# Substitutions in a minibinder against a Marinobacter LprI family protein

The surface covered by the binder was a mostly helical face of a lysozyme inhibitor LprI family protein from Marinobacter, together with the loop at the start of the target chain. It combined exposed hydrophobic side chains with acidic and basic ones.

Target sequence: MNICTGEMLKFYEEQLSRLYLVQMNHLQTESRKTLFREAQNAWESFRDKDCLYSVGKRENSGSIWPAAQNACLAERTKSRVEQLEAYVACRENGCPY

Starting binder, 81 residues: SKEEEKKLLKKLEEALKSEDFSFEKLREIIEKHPVNTYMAIRAVAFIFDYLLEQGMTKEDKKKLKELRKVLDKKAEEYAKQ

Structure prediction before any mutation:
Amino acid sequence: MNICTGEMLKFYEEQLSRLYLVQMNHLQTESRKTLFREAQNAWESFRDKDCLYSVGKRENSGSIWPAAQNACLAERTKSRVEQLEAYVACRENGCPY
Amino acid sequence: SKEEEKKLLKKLEEALKSEDFSFEKLREIIEKHPVNTYMAIRAVAFIFDYLLEQGMTKEDKKKLKELRKVLDKKAEEYAKQ
Repeated sequence: MNICTGEMLKFYEEQLSRLYLVQMNHLQTESRKTLFREAQNAWESFRDKDCLYSVGKRENSGSIWPAAQNACLAERTKSRVEQLEAYVACRENGCPY
Repeated sequence: SKEEEKKLLKKLEEALKSEDFSFEKLREIIEKHPVNTYMAIRAVAFIFDYLLEQGMTKEDKKKLKELRKVLDKKAEEYAKQ
């Protein structure tokens, strides 16, 4: 039996949380930590609102809404995981952080 | 290091694509390779994404959770060095 979209979302959220902590622990100044924290908060808010907009409200989508909502969130979270992987991979001269 | 990450991911990819794929083979590769925290996160993500494309089952999810524990333990040991 294949995993559902809610399980996919949970996996990517766990990956994102781990990468966030790795990058946060690497940052050397409070100003850089604040920028990253605020960017992550803004991203999460954007993700939630954009998926509500693009998928539609529960009452308009019927019985498929929970899976469609979770699929949207999972795809956006996977993309953010990839972005944070690139941040964490950058540890040489020329890295902006 | 980046080279150690590339070596690990390549070995995992070859095992996942092999006709005789098994989670035991993935575990053997992981146990013999140096693994830091970033590599542990990348390895889990790489295996998850591959299995998801193949129609990941609940049993696959259970096996991957077991591999994650092995990777996390190795990463903890690496951090103590």

All structures and effects on binding described here came from computer prediction, not from experiments. Each mutant was compared with the parent sequence, meaning the best design up to that point.

## F48Y

F48Y, in the binder's third helix, lowered predicted affinity. Tyrosine kept the phenylalanine's contacts with target Ile3, Phe11 and Tyr12, but binder Met56 lost its backbone hydrogen bond to target Ile3, and binder Lys58 its salt bridge to target Glu7. Fitting a hydroxyl into this hydrophobic patch may have disturbed those neighbors.

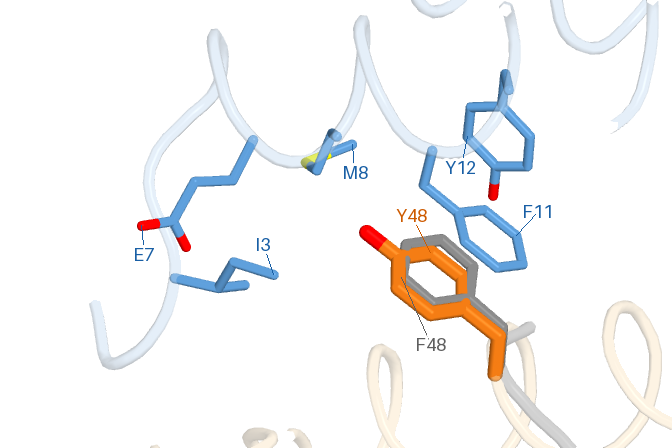
F48Y with target Ile3, Glu7, Met8, Phe11 and Tyr12; in close-ups the old side chain is gray, the new one orange and the target's residues blue. Dashes in these pictures mark polar contacts in a single prediction; the description keeps to bonds found in a majority of the models.

## A45L

The A45L mutant scored far below the parent sequence, and no reliable complex was predicted. Binder Ala45, also in the third helix, had only grazed target Phe11, Gln15 and Glu85. A branched, wholly nonpolar side chain may have been a poor match for this partly polar site.

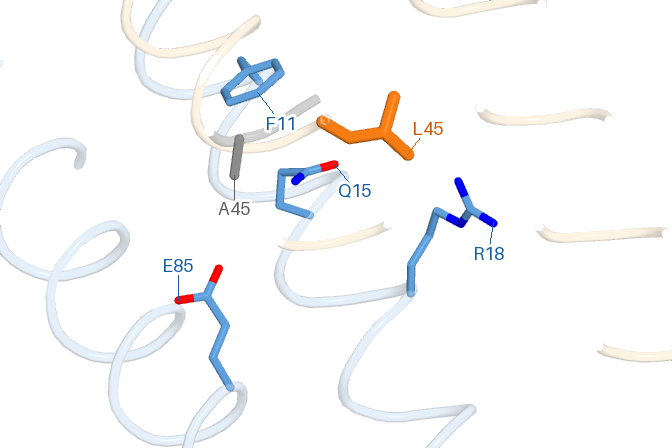
A45L laid onto the parent's pose, with target Phe11, Gln15, Arg18 and Glu85.

## T57S

Predicted affinity fell sharply with T57S, in the loop between the binder's third and fourth helices. Threonine and serine both made only glancing contact with target Met1, Asn2 and Ile3, so the contacts did not explain the drop.

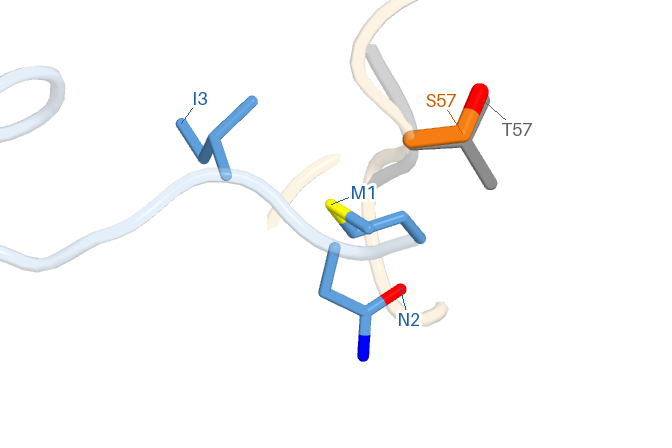
T57S beside target Met1, Asn2 and Ile3.

## D49K

With D49K, predicted affinity was much lower, and the binder's placement became uncertain. Binder Asp49 had hydrogen-bonded to target Tyr12 from the third helix. Lysine is longer, oppositely charged and unable to accept a hydrogen bond, so it probably could not fill that role.

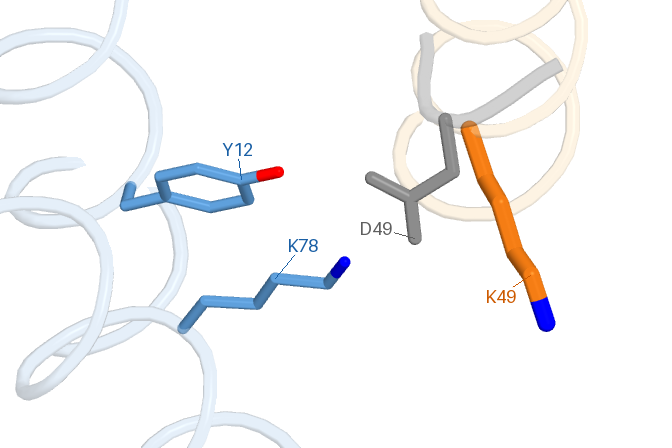
D49K with target Tyr12 and Lys78.

## R42K

R42K scored about level with the parent sequence and was not adopted. Like arginine, lysine at this third-helix position lay against target Glu85 and formed a salt bridge with it. Either long, positive side chain appeared to serve.

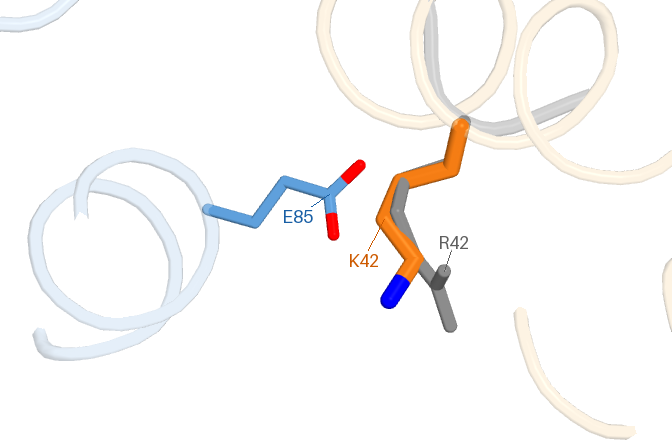
R42K next to target Glu85.

## R68F

R68F, in the binder's fourth helix, scored far below the parent sequence and yielded no dependable binding mode. Arginine had formed a salt bridge with target Glu14. An uncharged ring cannot pair with a carboxylate, which may account for the loss.

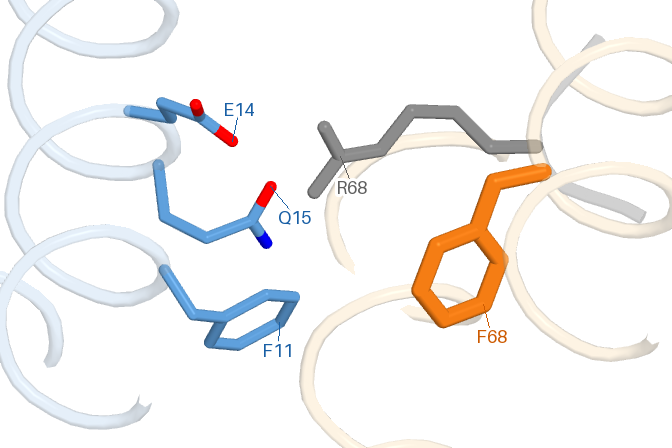
R68F superimposed on the parent's pose, with target Phe11, Glu14 and Gln15.

## A45P

Predicted affinity was lower for A45P. Proline pressed against target Phe11 and Gln15 more fully than alanine had, but binder Ile41 lost contact with target Arg18, and the salt bridge from binder Arg42 to target Glu85 disappeared. Proline lacks a backbone NH and may have distorted the preceding helical turn, which held both binder residues.

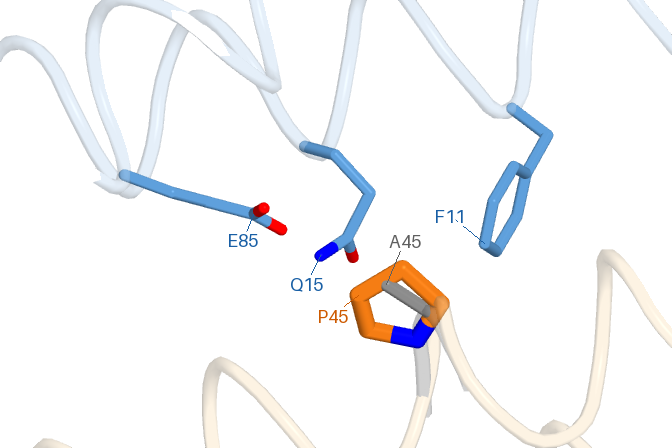
A45P with target Phe11, Gln15 and Glu85.

## I41V

I41V cut predicted affinity steeply, leaving the complex poorly defined. Binder Ile41, in the third helix, had rested against target Arg18 and Leu19 while its backbone hydrogen-bonded to target Gln15. Valine is just one carbon smaller, which suggested that this site needed a close fit.

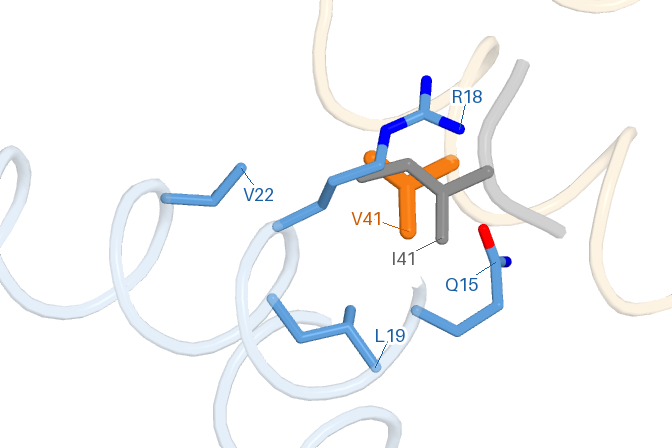
I41V among target Gln15, Arg18, Leu19 and Val22.

## T57Y

The T57Y mutant ranked far below the parent sequence in predicted affinity, with no trustworthy placement on the target. Binder Thr57 had only brushed the target's first residues. Since both a smaller and a larger replacement fared badly, threonine may have mattered for the shape of the binder's loop.

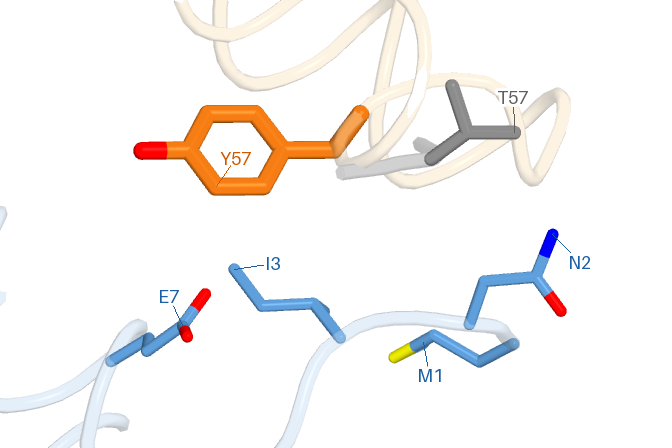
T57Y with target Met1, Asn2, Ile3 and Glu7.

## I41P

For I41P, predicted affinity was much lower and the model could not settle on a complex. Proline probably lacked isoleucine's reach toward target Arg18 and Leu19, and it may also have bent the stretch of backbone that bonded to target Gln15.

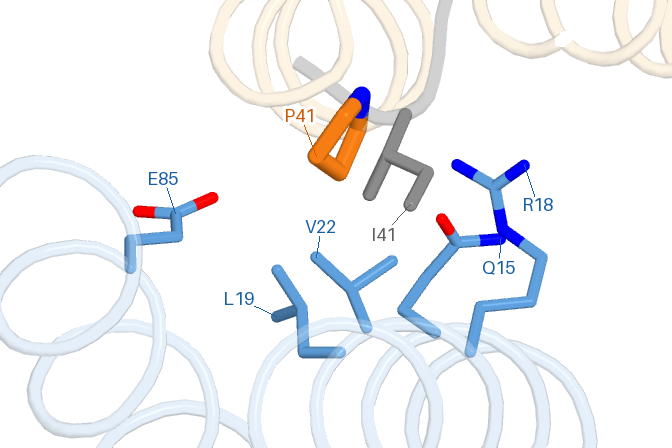
I41P with target Gln15, Arg18, Leu19, Val22 and Glu85.

## G55H

G55H scored far below the parent sequence, with the binder's position left in doubt. Binder Gly55, in the loop after the third helix, had made only faint contact with target Asn2. Glycine can adopt backbone angles that strain other residues, and the turn may have depended on that freedom.

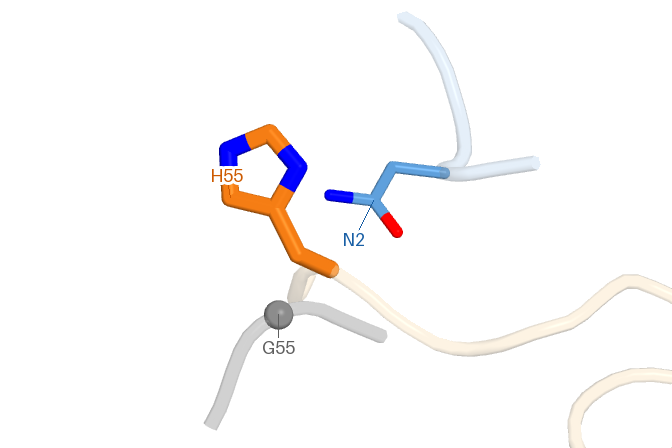
G55H overlaid on the parent's pose, near target Asn2.

## D49F

A large drop in predicted affinity followed D49F, and no credible complex emerged. Phenylalanine had no polar group to replace the aspartate's hydrogen bond with target Tyr12. Together with the lysine mutant, this pointed to a need for a short hydrogen-bond acceptor.

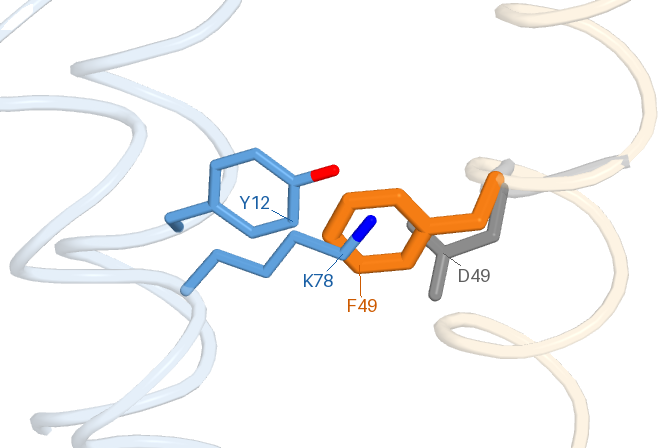
D49F placed on the parent's pose, with target Tyr12 and Lys78.

## I41W

I41W also scored far below the parent sequence, without a well-defined binding mode. The broad indole ring was probably too large for isoleucine's place against target Arg18 and Leu19. Smaller, cyclic and larger replacements had now all fared badly, consistent with a site selective for shape.

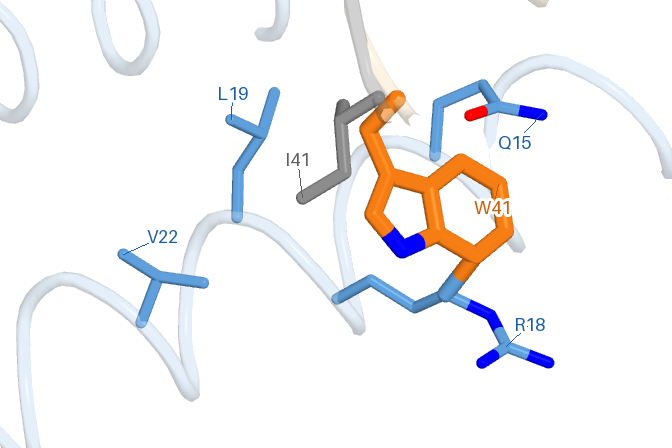
I41W among target Gln15, Arg18, Leu19 and Val22.

## V44Y

Predicted affinity was far lower with V44Y, and the predicted docking was unreliable. Binder Val44, in the third helix, had made hydrophobic contact with target Phe11. Tyrosine's long, rigid ring and polar tip may not have fitted that space.

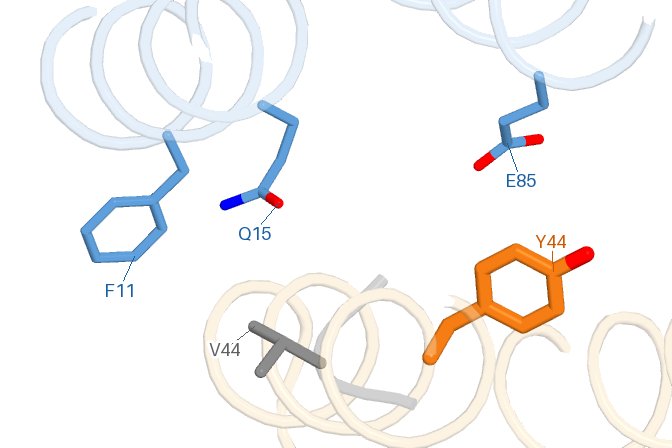
V44Y with target Phe11, Gln15 and Glu85.

## K58A

K58A scored below the parent sequence. At the start of the binder's fourth helix, lysine had lain against target Met1, shared a backbone hydrogen bond with it and formed a salt bridge with target Glu7. Alanine kept no consistent contact, suggesting that the long, charged side chain had helped hold the backbone in place too.

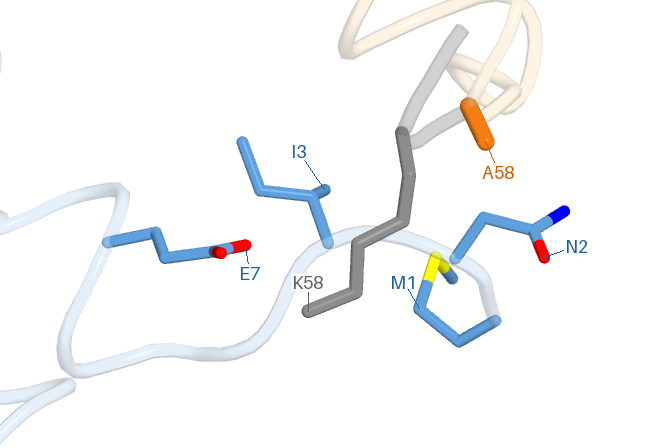
K58A with target Met1, Asn2, Ile3 and Glu7.

## T37W

The T37W substitution, in the third helix, gave lower predicted affinity. Threonine had skimmed target Val22, whereas tryptophan skimmed target Arg18. New contacts appeared elsewhere, from binder Tyr38, Phe48 and Arg68 to target Ala89, Met8 and Arg18, respectively. These did not explain the decline, and they showed that added contact need not improve a design.

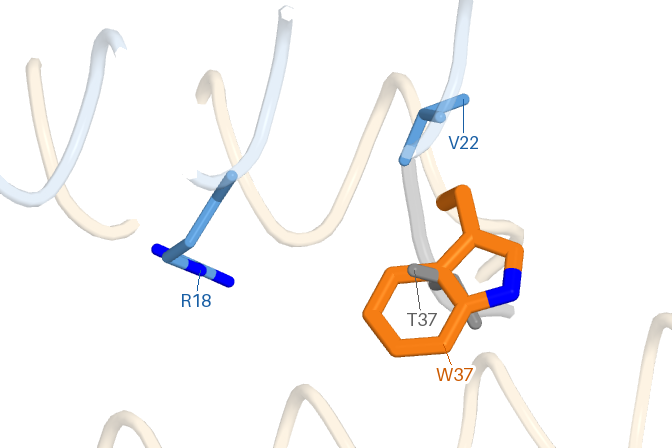
T37W near target Arg18 and Val22.

## V44L

V44L raised predicted affinity. Leucine kept valine's contact with target Phe11, while binder Phe48 gained contact with target Met8 and binder Lys61 settled against target Glu7. A slightly longer aliphatic side chain may have filled the space better without tyrosine's rigid bulk, and leucine also favors helices more than valine does. This mutant became the parent sequence.

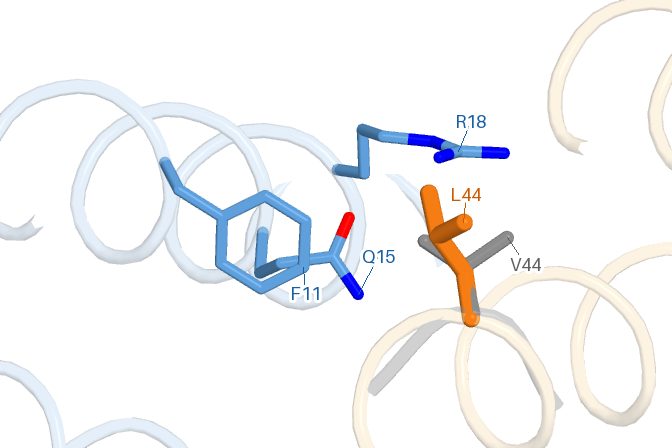
V44L with target Phe11, Gln15 and Arg18.

## K61F

K61F, in the fourth helix, scored above the parent sequence carrying V44L. Lysine had contacted target Ile3 and Glu7, forming a salt bridge with the latter. Phenylalanine gave up Glu7, kept Ile3 and reached target Phe11. Covering more of the hydrophobic patch apparently outweighed the lost charge pair, perhaps because binder Lys58 still paired with Glu7. V44L/K61F was carried forward as the parent sequence.

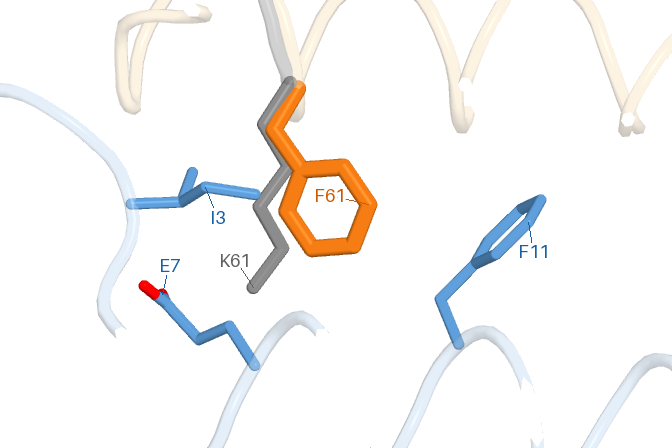
K61F with target Ile3, Glu7 and Phe11.

## A45K

Adding A45K to V44L/K61F made predicted affinity higher. Where alanine had merely grazed the target, lysine stretched along target Val81 and Glu85 and formed a salt bridge with target Glu82. Unlike leucine or proline, it offered a flexible chain ending in a positive charge, which probably suited this acidic area. The gain came even though binder Asp49 now lay near the similarly charged target Glu82. The substitution was kept.

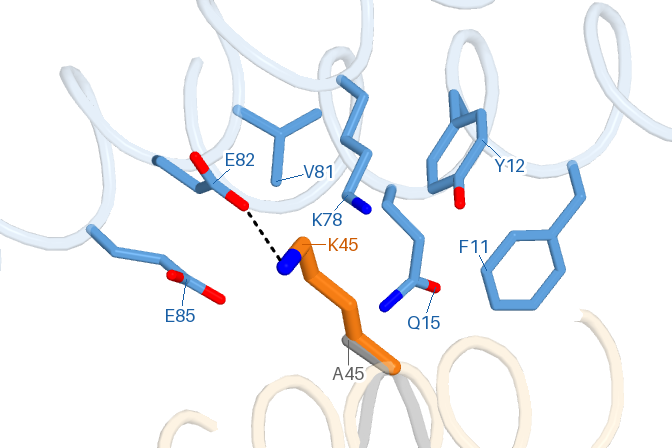
A45K with target Phe11, Tyr12, Gln15, Lys78, Val81, Glu82 and Glu85.

## The resulting design

The best design overall was V44L/A45K/K61F. Its predicted affinity was far higher than that of the starting binder, and its interface was modelled with confidence.

Final sequence: SKEEEKKLLKKLEEALKSEDFSFEKLREIIEKHPVNTYMAIRALKFIFDYLLEQGMTKEDFKKLKELRKVLDKKAEEYAKQ

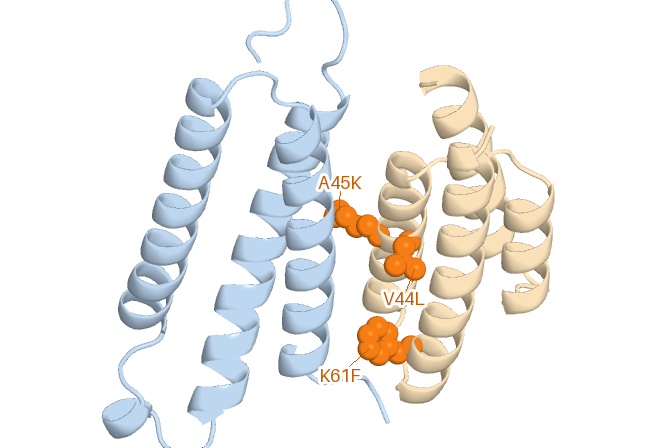
The whole final complex, with the target pale blue, the binder pale orange and the side chains that differ from the start as orange spheres.

## What this target wants from a binder

The predictions favored nonpolar cover for the patch formed by target Ile3, Met8, Phe11 and Tyr12, supplied by binder Leu44, Phe48, Leu52 and Phe61. Further along, they preferred isoleucine at binder position 41, against target Arg18 and Leu19. Binder Tyr38 contacted target Leu19 and Val88 and hydrogen-bonded to the backbone of target Glu85, though it was never varied.

Around this core, the predictions favored positive side chains facing the target's glutamates: binder Arg42 or Lys42 for Glu85, Lys45 for Glu82, Lys58 for Glu7 and Arg68 for Glu14. They also favored keeping binder Asp49 as the partner of target Tyr12, and binder Gly55 and Thr57 in the loop beside the backbone bonds to target Met1 and Ile3. Salt bridges from binder Asp72 to target Arg18 and from binder Lys2 to target Glu92 were present in the final model but untested.

On the binder, the predictions argued against proline at positions 41 and 45, tyrosine at 44 and 48, tryptophan at 37 and 41, and leucine at 45. Even trimming a single carbon from Ile41 or Thr57 carried a large predicted cost.